The binder covered the face of a run of strands in a CP4-like integrase from Enterobacteriaceae, along with neighbouring loops. This surface mixed charged side chains with aromatic and small nonpolar ones, and the 94-residue minibinder met it mainly with its first and third helices and a loop. All structures and binding effects described here came from computation and would need to be checked by experiment.

Target sequence: MKLNARQVDTAKPREKAYQLADGAGLYLEVVPSGSRYWRMKYRFNGKEKRMAFGVYPAVSLAQARALRNKAKKKLAEGIDPSFAKK

Starting binder sequence: QLLKKKEISEDDIFNEAFLQMQAYGLKKGVKNIKKMKAIFELFVKFFKKFLKNNGFKITDKENSDKEMDKLFKEFKKSKEFKELEKKAEKVLSQ

In silico complex, binder last:
């Protein structure tokens, strides 16, 4: 189920870190300190990988989705979108 | 407590440094792209120093979000992180 801006903005920290999925690998991780991290899970050449897009609210939901779409395009082209490939 | 296997990938390092650089920038109100890049490089440098000093090997092992969050919490308590903070404040003052 896709996130909406209210869910992202009002997400509160818990005792343990938790995740809110937006779909197609994108999720928001909320850590106990209150930080909210945009991350994406993906597979490349049979290996499960993760990458970070940034911190809410510096990176909005709309911006995180655009970053996911860009990463998915690279994956479709056979390119690993990871930091380590730069 | 540090990770049991003490292995970490370049991706783990850069992903965490990038998140922490942005969190630092939000806290300090930094908007200058060149300063943010310099701060990112400081996070990478000192996190790698912390990892080396704690016996980590750089491999292709991908750690979980939980493992990385825990590891970075320990990094924030370290002498390497205190040195990072001093240098980051100097970048901000320029």
């Amino acid at each position: 189920m896709k996130l909406n801006a209210r869910q992202v903005d009002t997400a509160k920290p818990r005792e343990k870190a938790y995740q809110l999925a937006d779909g197609a690998g994108l999720y928001l991780e909320v850590v106990p300190s209150g930080s909210r991290y945009w991350r994406m899970k993906y597979r490349f050449n049979g290996k499960e990988k993760r990458m970070a897009f940034g911190v809410y609210p510096a990176v909005s939901l709309a911006q995180a989705r655009a970053l996911r779409n860009k990463a998915k395009k690279k994956l479709a082209e056979g390119i690993d979108p990871s930091f380590a490939k730069k | 407590q540090l990770l049991k296997k003490k292995e970490i990938s370049e991706d783990d390092i850069f992903n965490e440094a990038f998140l922490q650089m942005q969190a630092y920038g939000l806290k300090k109100g930094v908007k200058n792209i060149k300063k943010m890049k310099a701060i990112f490089e400081l996070f990478v440098k000192f996190f790698k120093k912390f990892l080396k000093n704690n016996g980590f090997k750089i491999t292709d092992k991908e750690n979980s979000d939980k493992e990385m969050d825990k590891l970075f919490k320990e990094f924030k308590k370290s002498k390497e992180f205190k040195e990072l903070e001093k240098k980051a404040e100097k970048v901000l003052s320029q």

Each variant carried one change to the binder and was compared with the best design so far.

Q22->S shortened a first-helix glutamine that lay against target G54 and V55 and hydrogen-bonded to the V55 backbone. The variant ranked better, and the change was carried forward. Serine kept only the packing with V55, and binder L26 lost touch with target A58. A small side chain may have fitted this loop more easily, but the contacts did not explain the gain.

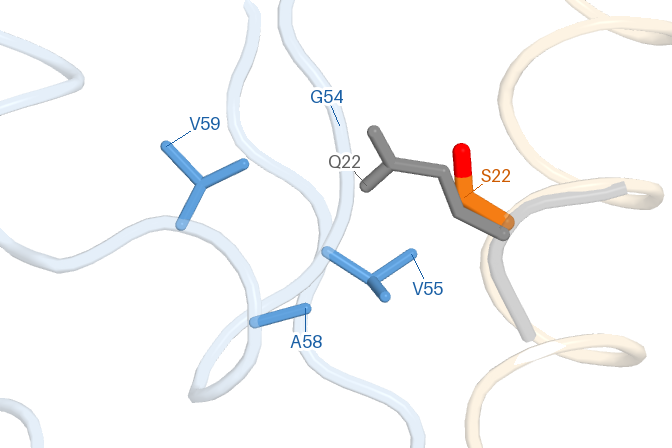
Q22->S near target G54, V55, A58 and V59, with the old side chain gray, the new one orange and target residues blue. Dashes in these pictures mark polar contacts in a single prediction; the text goes by what most predictions agree on, which may be fewer bonds.

D65->H replaced a third-helix aspartate that formed salt bridges with target R39 and R50, hydrogen-bonded to Y27 and sat close to the like-charged E29. The modelled interaction became far weaker. Histidine kept the hydrogen bond and the packing, but the salt bridges vanished, as did that between binder D69 and target R39. Filling the space was apparently no substitute for a negative charge between the arginines.

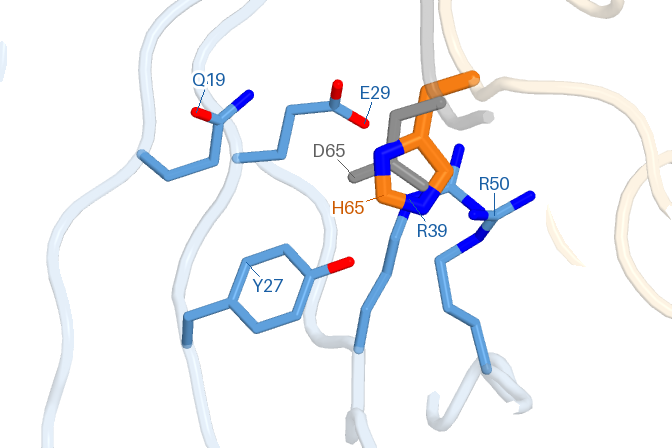
D65->H among target Q19, Y27, E29, R39 and R50.

N15->F altered a first-helix asparagine that hydrogen-bonded to the backbone of target R50 and A52 and rested against M51 and A52. This variant ranked far worse, and it could not be placed reliably on the target. Phenylalanine lacks the amide needed to pair with a strand's backbone, and its ring was probably too large for the position.

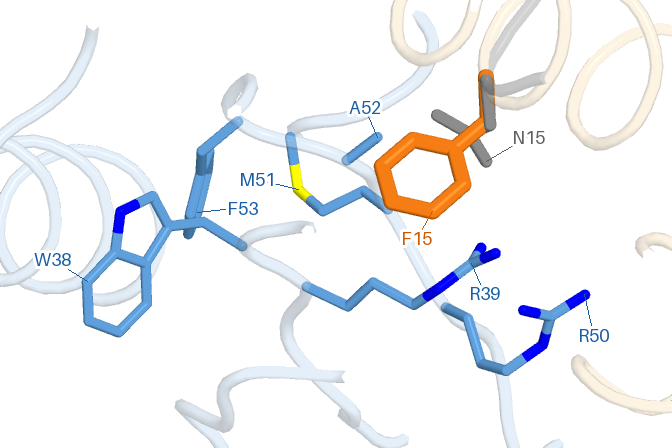
N15->F, overlaid on the earlier design's pose, near target R50, M51 and A52.

D11->K reversed the charge of a first-helix residue that formed a salt bridge with target K49, hydrogen-bonded to S82 and lay near the acidic D80. The change was expected to hurt greatly. Lysine found hydrogen bonds to target Y42, S82 and the R50 backbone, but it set a positive charge beside K49, and binder N15 lost its backbone hydrogen bonds. The new bonds evidently did not make up for the lost charge pairing and the disturbance one helical turn away.

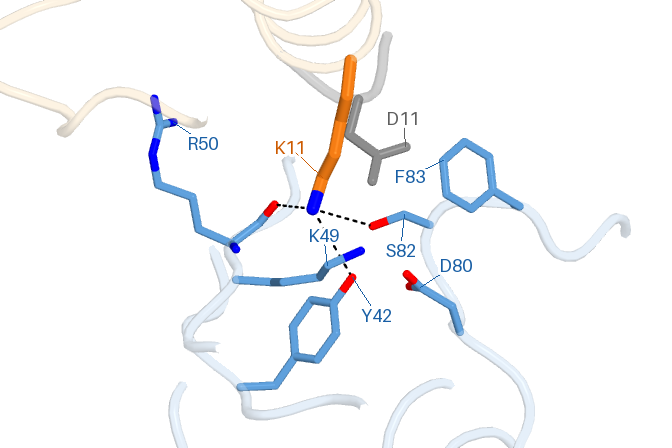
D11->K near target Y42, K49, R50, D80 and S82.

D69->R reversed a third-helix charge, where aspartate paired with target R39 but lay close to E29. By the score, the variant was inferior. Arginine formed a salt bridge with E29 and touched V31, and binder L19 gained contact with target R39. However, the unfavorable charge neighbour was now R39, and binder D65 no longer packed against target Y27. Exchanging partners in this mixed patch seemed to cost more than it returned.

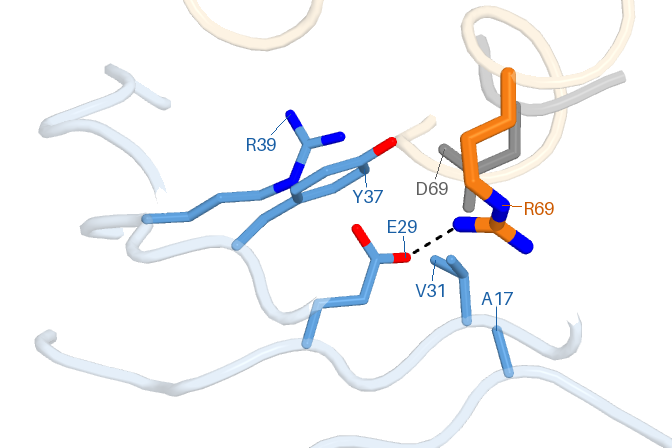
D69->R near target E29, V31 and R39.

N63->E changed a loop residue whose backbone hydrogen-bonded to target R50. The result ranked far worse. Glutamate only grazed target K47, and the backbone bond disappeared. Although binder D11 gained contact with target A84, binder D65 lost its packing with Y27 and its hold on R39. Since the original bond came from the main chain, asparagine may have mattered by shaping the loop that led into D65.

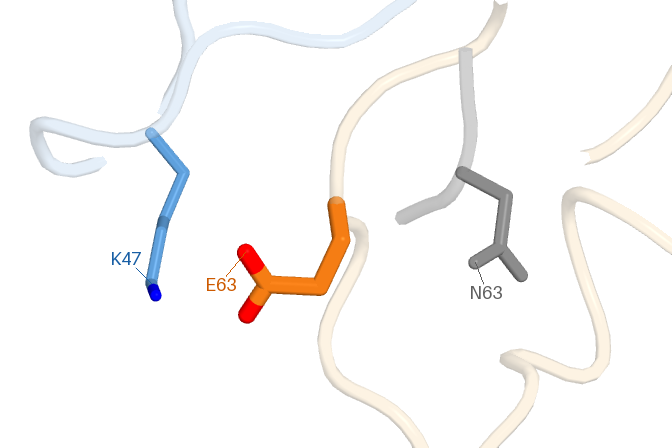
N63->E beside target K47.

D11->T put a small, neutral polar residue in place of the aspartate that engaged target K49 and S82. The modelled interaction weakened. Threonine made only marginal contact with target R50 and S82, keeping neither the salt bridge nor the hydrogen bond, which suggested that polarity alone was insufficient here.

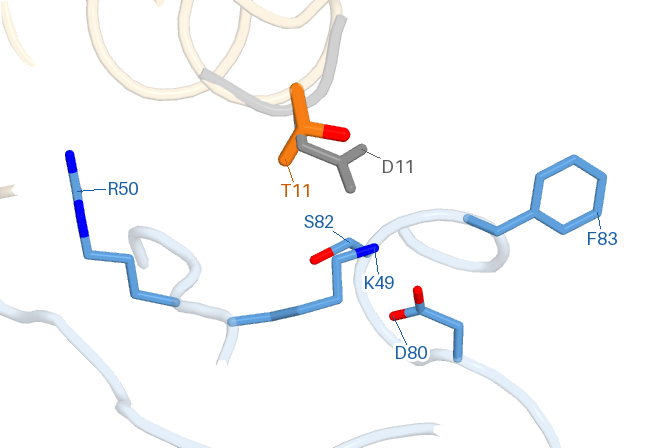
D11->T near target K49, R50, D80 and S82.

D69->M removed the charge that lay between target R39 and E29. This was also expected to hurt. Methionine reached target A17 instead, and that nonpolar contact, even with relief from E29, apparently did not repay the lost salt bridge to R39.

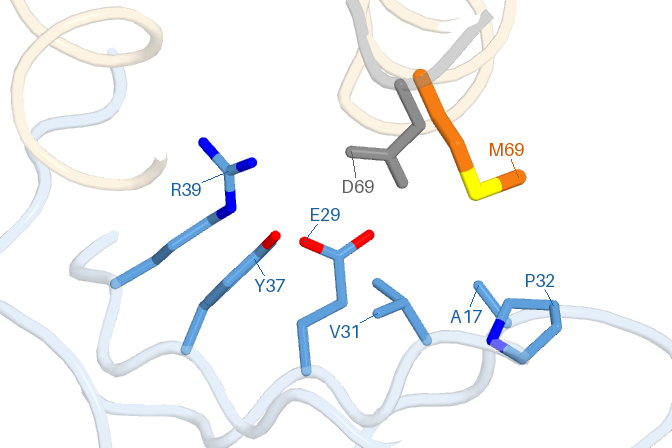
D69->M near target A17, E29, V31 and R39.

D11->L offered a hydrophobic side chain where aspartate bonded to target K49 and S82. The variant was far inferior by the score. Leucine settled against target S82 and F83, and the backbone of binder S64 gained a hydrogen bond to target R50, but binder N15 lost its bond to the A52 backbone. As with lysine and threonine, the missing salt bridge to K49 was a likely cause.

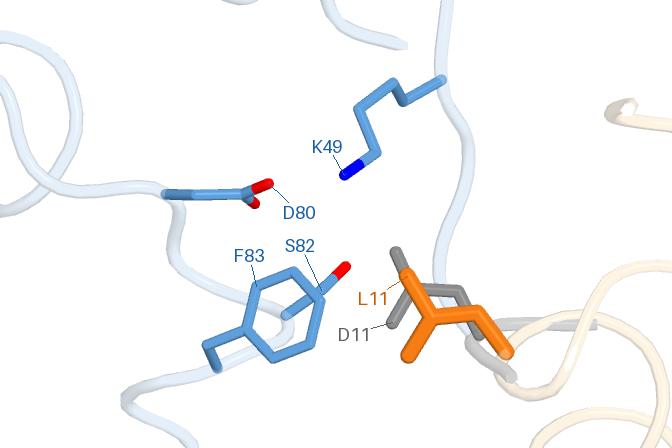
D11->L near target K49, D80, S82 and F83.

F18->I exchanged a first-helix aromatic ring, which lay over target A52, F53 and G54, for a smaller branched side chain. The modelled interaction grew stronger, and this variant became the best design so far. Isoleucine stayed against A52 and F53. Binder S22 now touched target G54 and hydrogen-bonded to the V55 backbone, and binder A23 met V55, although binder E16 lost its salt bridge with target R39. The more compact hydrophobic group may have let the helix settle closer to the target loop.

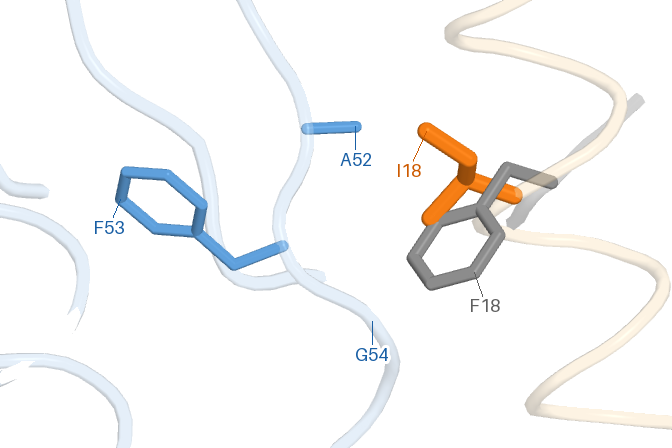
F18->I beside target A52, F53 and G54.

D69->E lengthened the acidic side chain that paired with target R39 near E29. Despite the conserved charge, the variant ranked far worse. Glutamate remained near E29 without forming the salt bridge. Binder Q20 also lost its hydrogen bond to target Y37, and binder D65 its packing with Y27. The position therefore seemed to depend on aspartate's length as well as its charge.

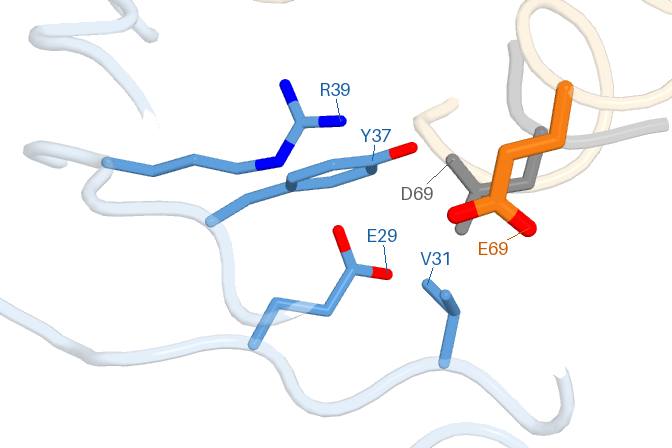
D69->E near target E29, V31, Y37 and R39.

D69->V replaced the same partner of target R39 with a short nonpolar residue. A large loss in binding was predicted. Valine made no lasting contact with the target, and the same contacts of binder Q20 and D65 were lost as with glutamate. Every replacement at position 69 had given up the bridge to R39, a plausible shared cause.

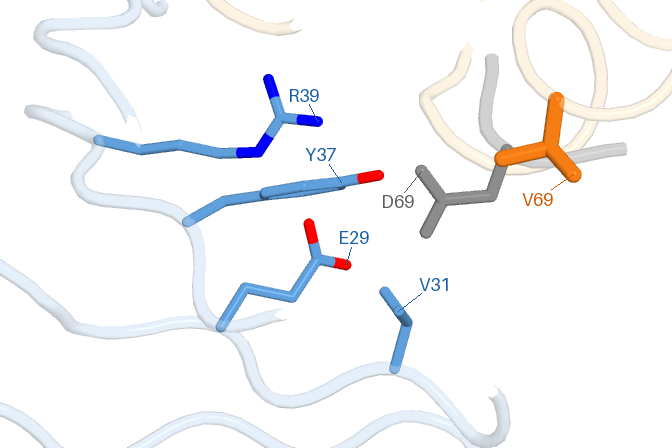
D69->V near target E29, V31, Y37 and R39.

D65->K placed a positive charge where aspartate bridged target R39 and R50 and, in this design, hydrogen-bonded to target Q19 and Y27. The variant ranked far worse. Its position on the target was too uncertain for contacts to be assigned, but repulsion between lysine and the arginines was a reasonable explanation.

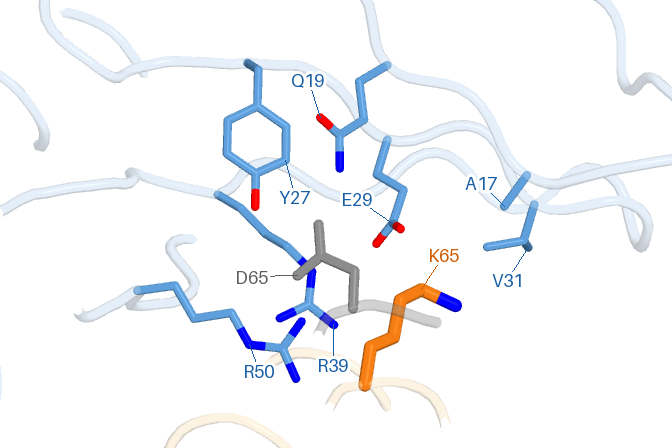
D65->K among target Q19, Y27, E29, R39 and R50.

I18->S substituted a small polar residue for the isoleucine resting on target A52 and F53. The modelled interaction fell sharply. Serine held no consistent contact with the target. Binder E16 regained its bridge to target R39, but binder D11 lost its bond to S82, and binder S22 and A23 lost their packing with G54 and V55, respectively. Position 18 appeared to benefit from less bulk only while it retained enough hydrophobic surface to reach the strand.

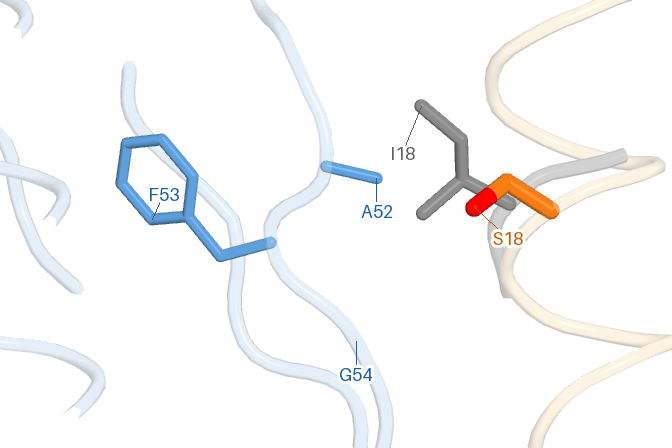
I18->S beside target A52, F53 and G54.

N15->Y introduced a hydroxyl-bearing ring in place of the asparagine bonded to the backbone of target R50 and A52. This variant was far inferior by the score and, like the phenylalanine variant, yielded no dependable binding arrangement. The hydroxyl, at the far end of a bulky ring, presumably could not stand in for the short amide.

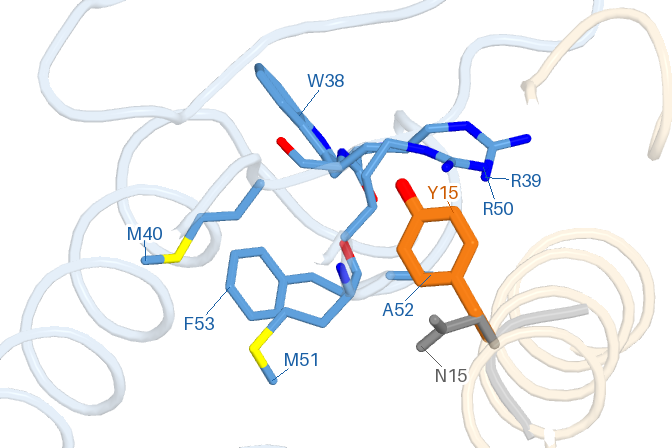
N15->Y, overlaid on the earlier design's pose, near target R50, M51 and A52.

D65->A trimmed away the carboxylate that engaged target Q19, Y27, R39 and R50. The change was expected to hurt severely. Alanine only brushed target E29, R39 and R50, while binder D69 lost its bridge to R39 and binder Q20 its bond to Y37. Together with histidine and lysine, this suggested that D65 both paired with the arginines and steadied the surrounding interface.

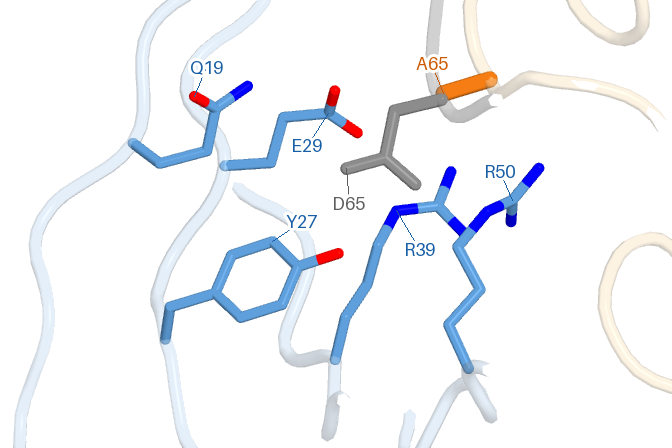
D65->A among target Q19, Y27, E29, R39 and R50.

The best design overall carried Q22->S + F18->I. It ranked better than the starting design, and its interface was predicted with confidence.

Final binder sequence: QLLKKKEISEDDIFNEAILQMSAYGLKKGVKNIKKMKAIFELFVKFFKKFLKNNGFKITDKENSDKEMDKLFKEFKKSKEFKELEKKAEKVLSQ

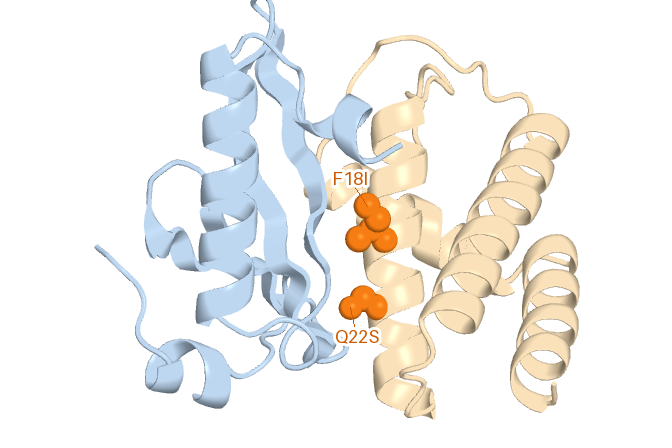
The final complex, with the target pale blue, the binder pale orange and side chains that differ from the start shown as orange spheres.

For this target, the predictions favored aspartates facing the basic side chains: binder D65 between target R39 and R50, D69 beside R39, and D11 beside K49. They also favored asparagine at binder position 15, to bond with the backbone of target R50 and A52, and at position 63, where the loop's main chain met R50. Toward target A52 through V55, a compact hydrophobic residue at binder position 18 and a small serine at 22 were preferred, with the untested L19 and Q20 contacting target Y37. The predictions argued against neutralizing or reversing the aspartates, even though target E29 and D80 lay nearby, and against glutamate at 63 or 69, aromatic rings at 15 and a small polar residue at 18.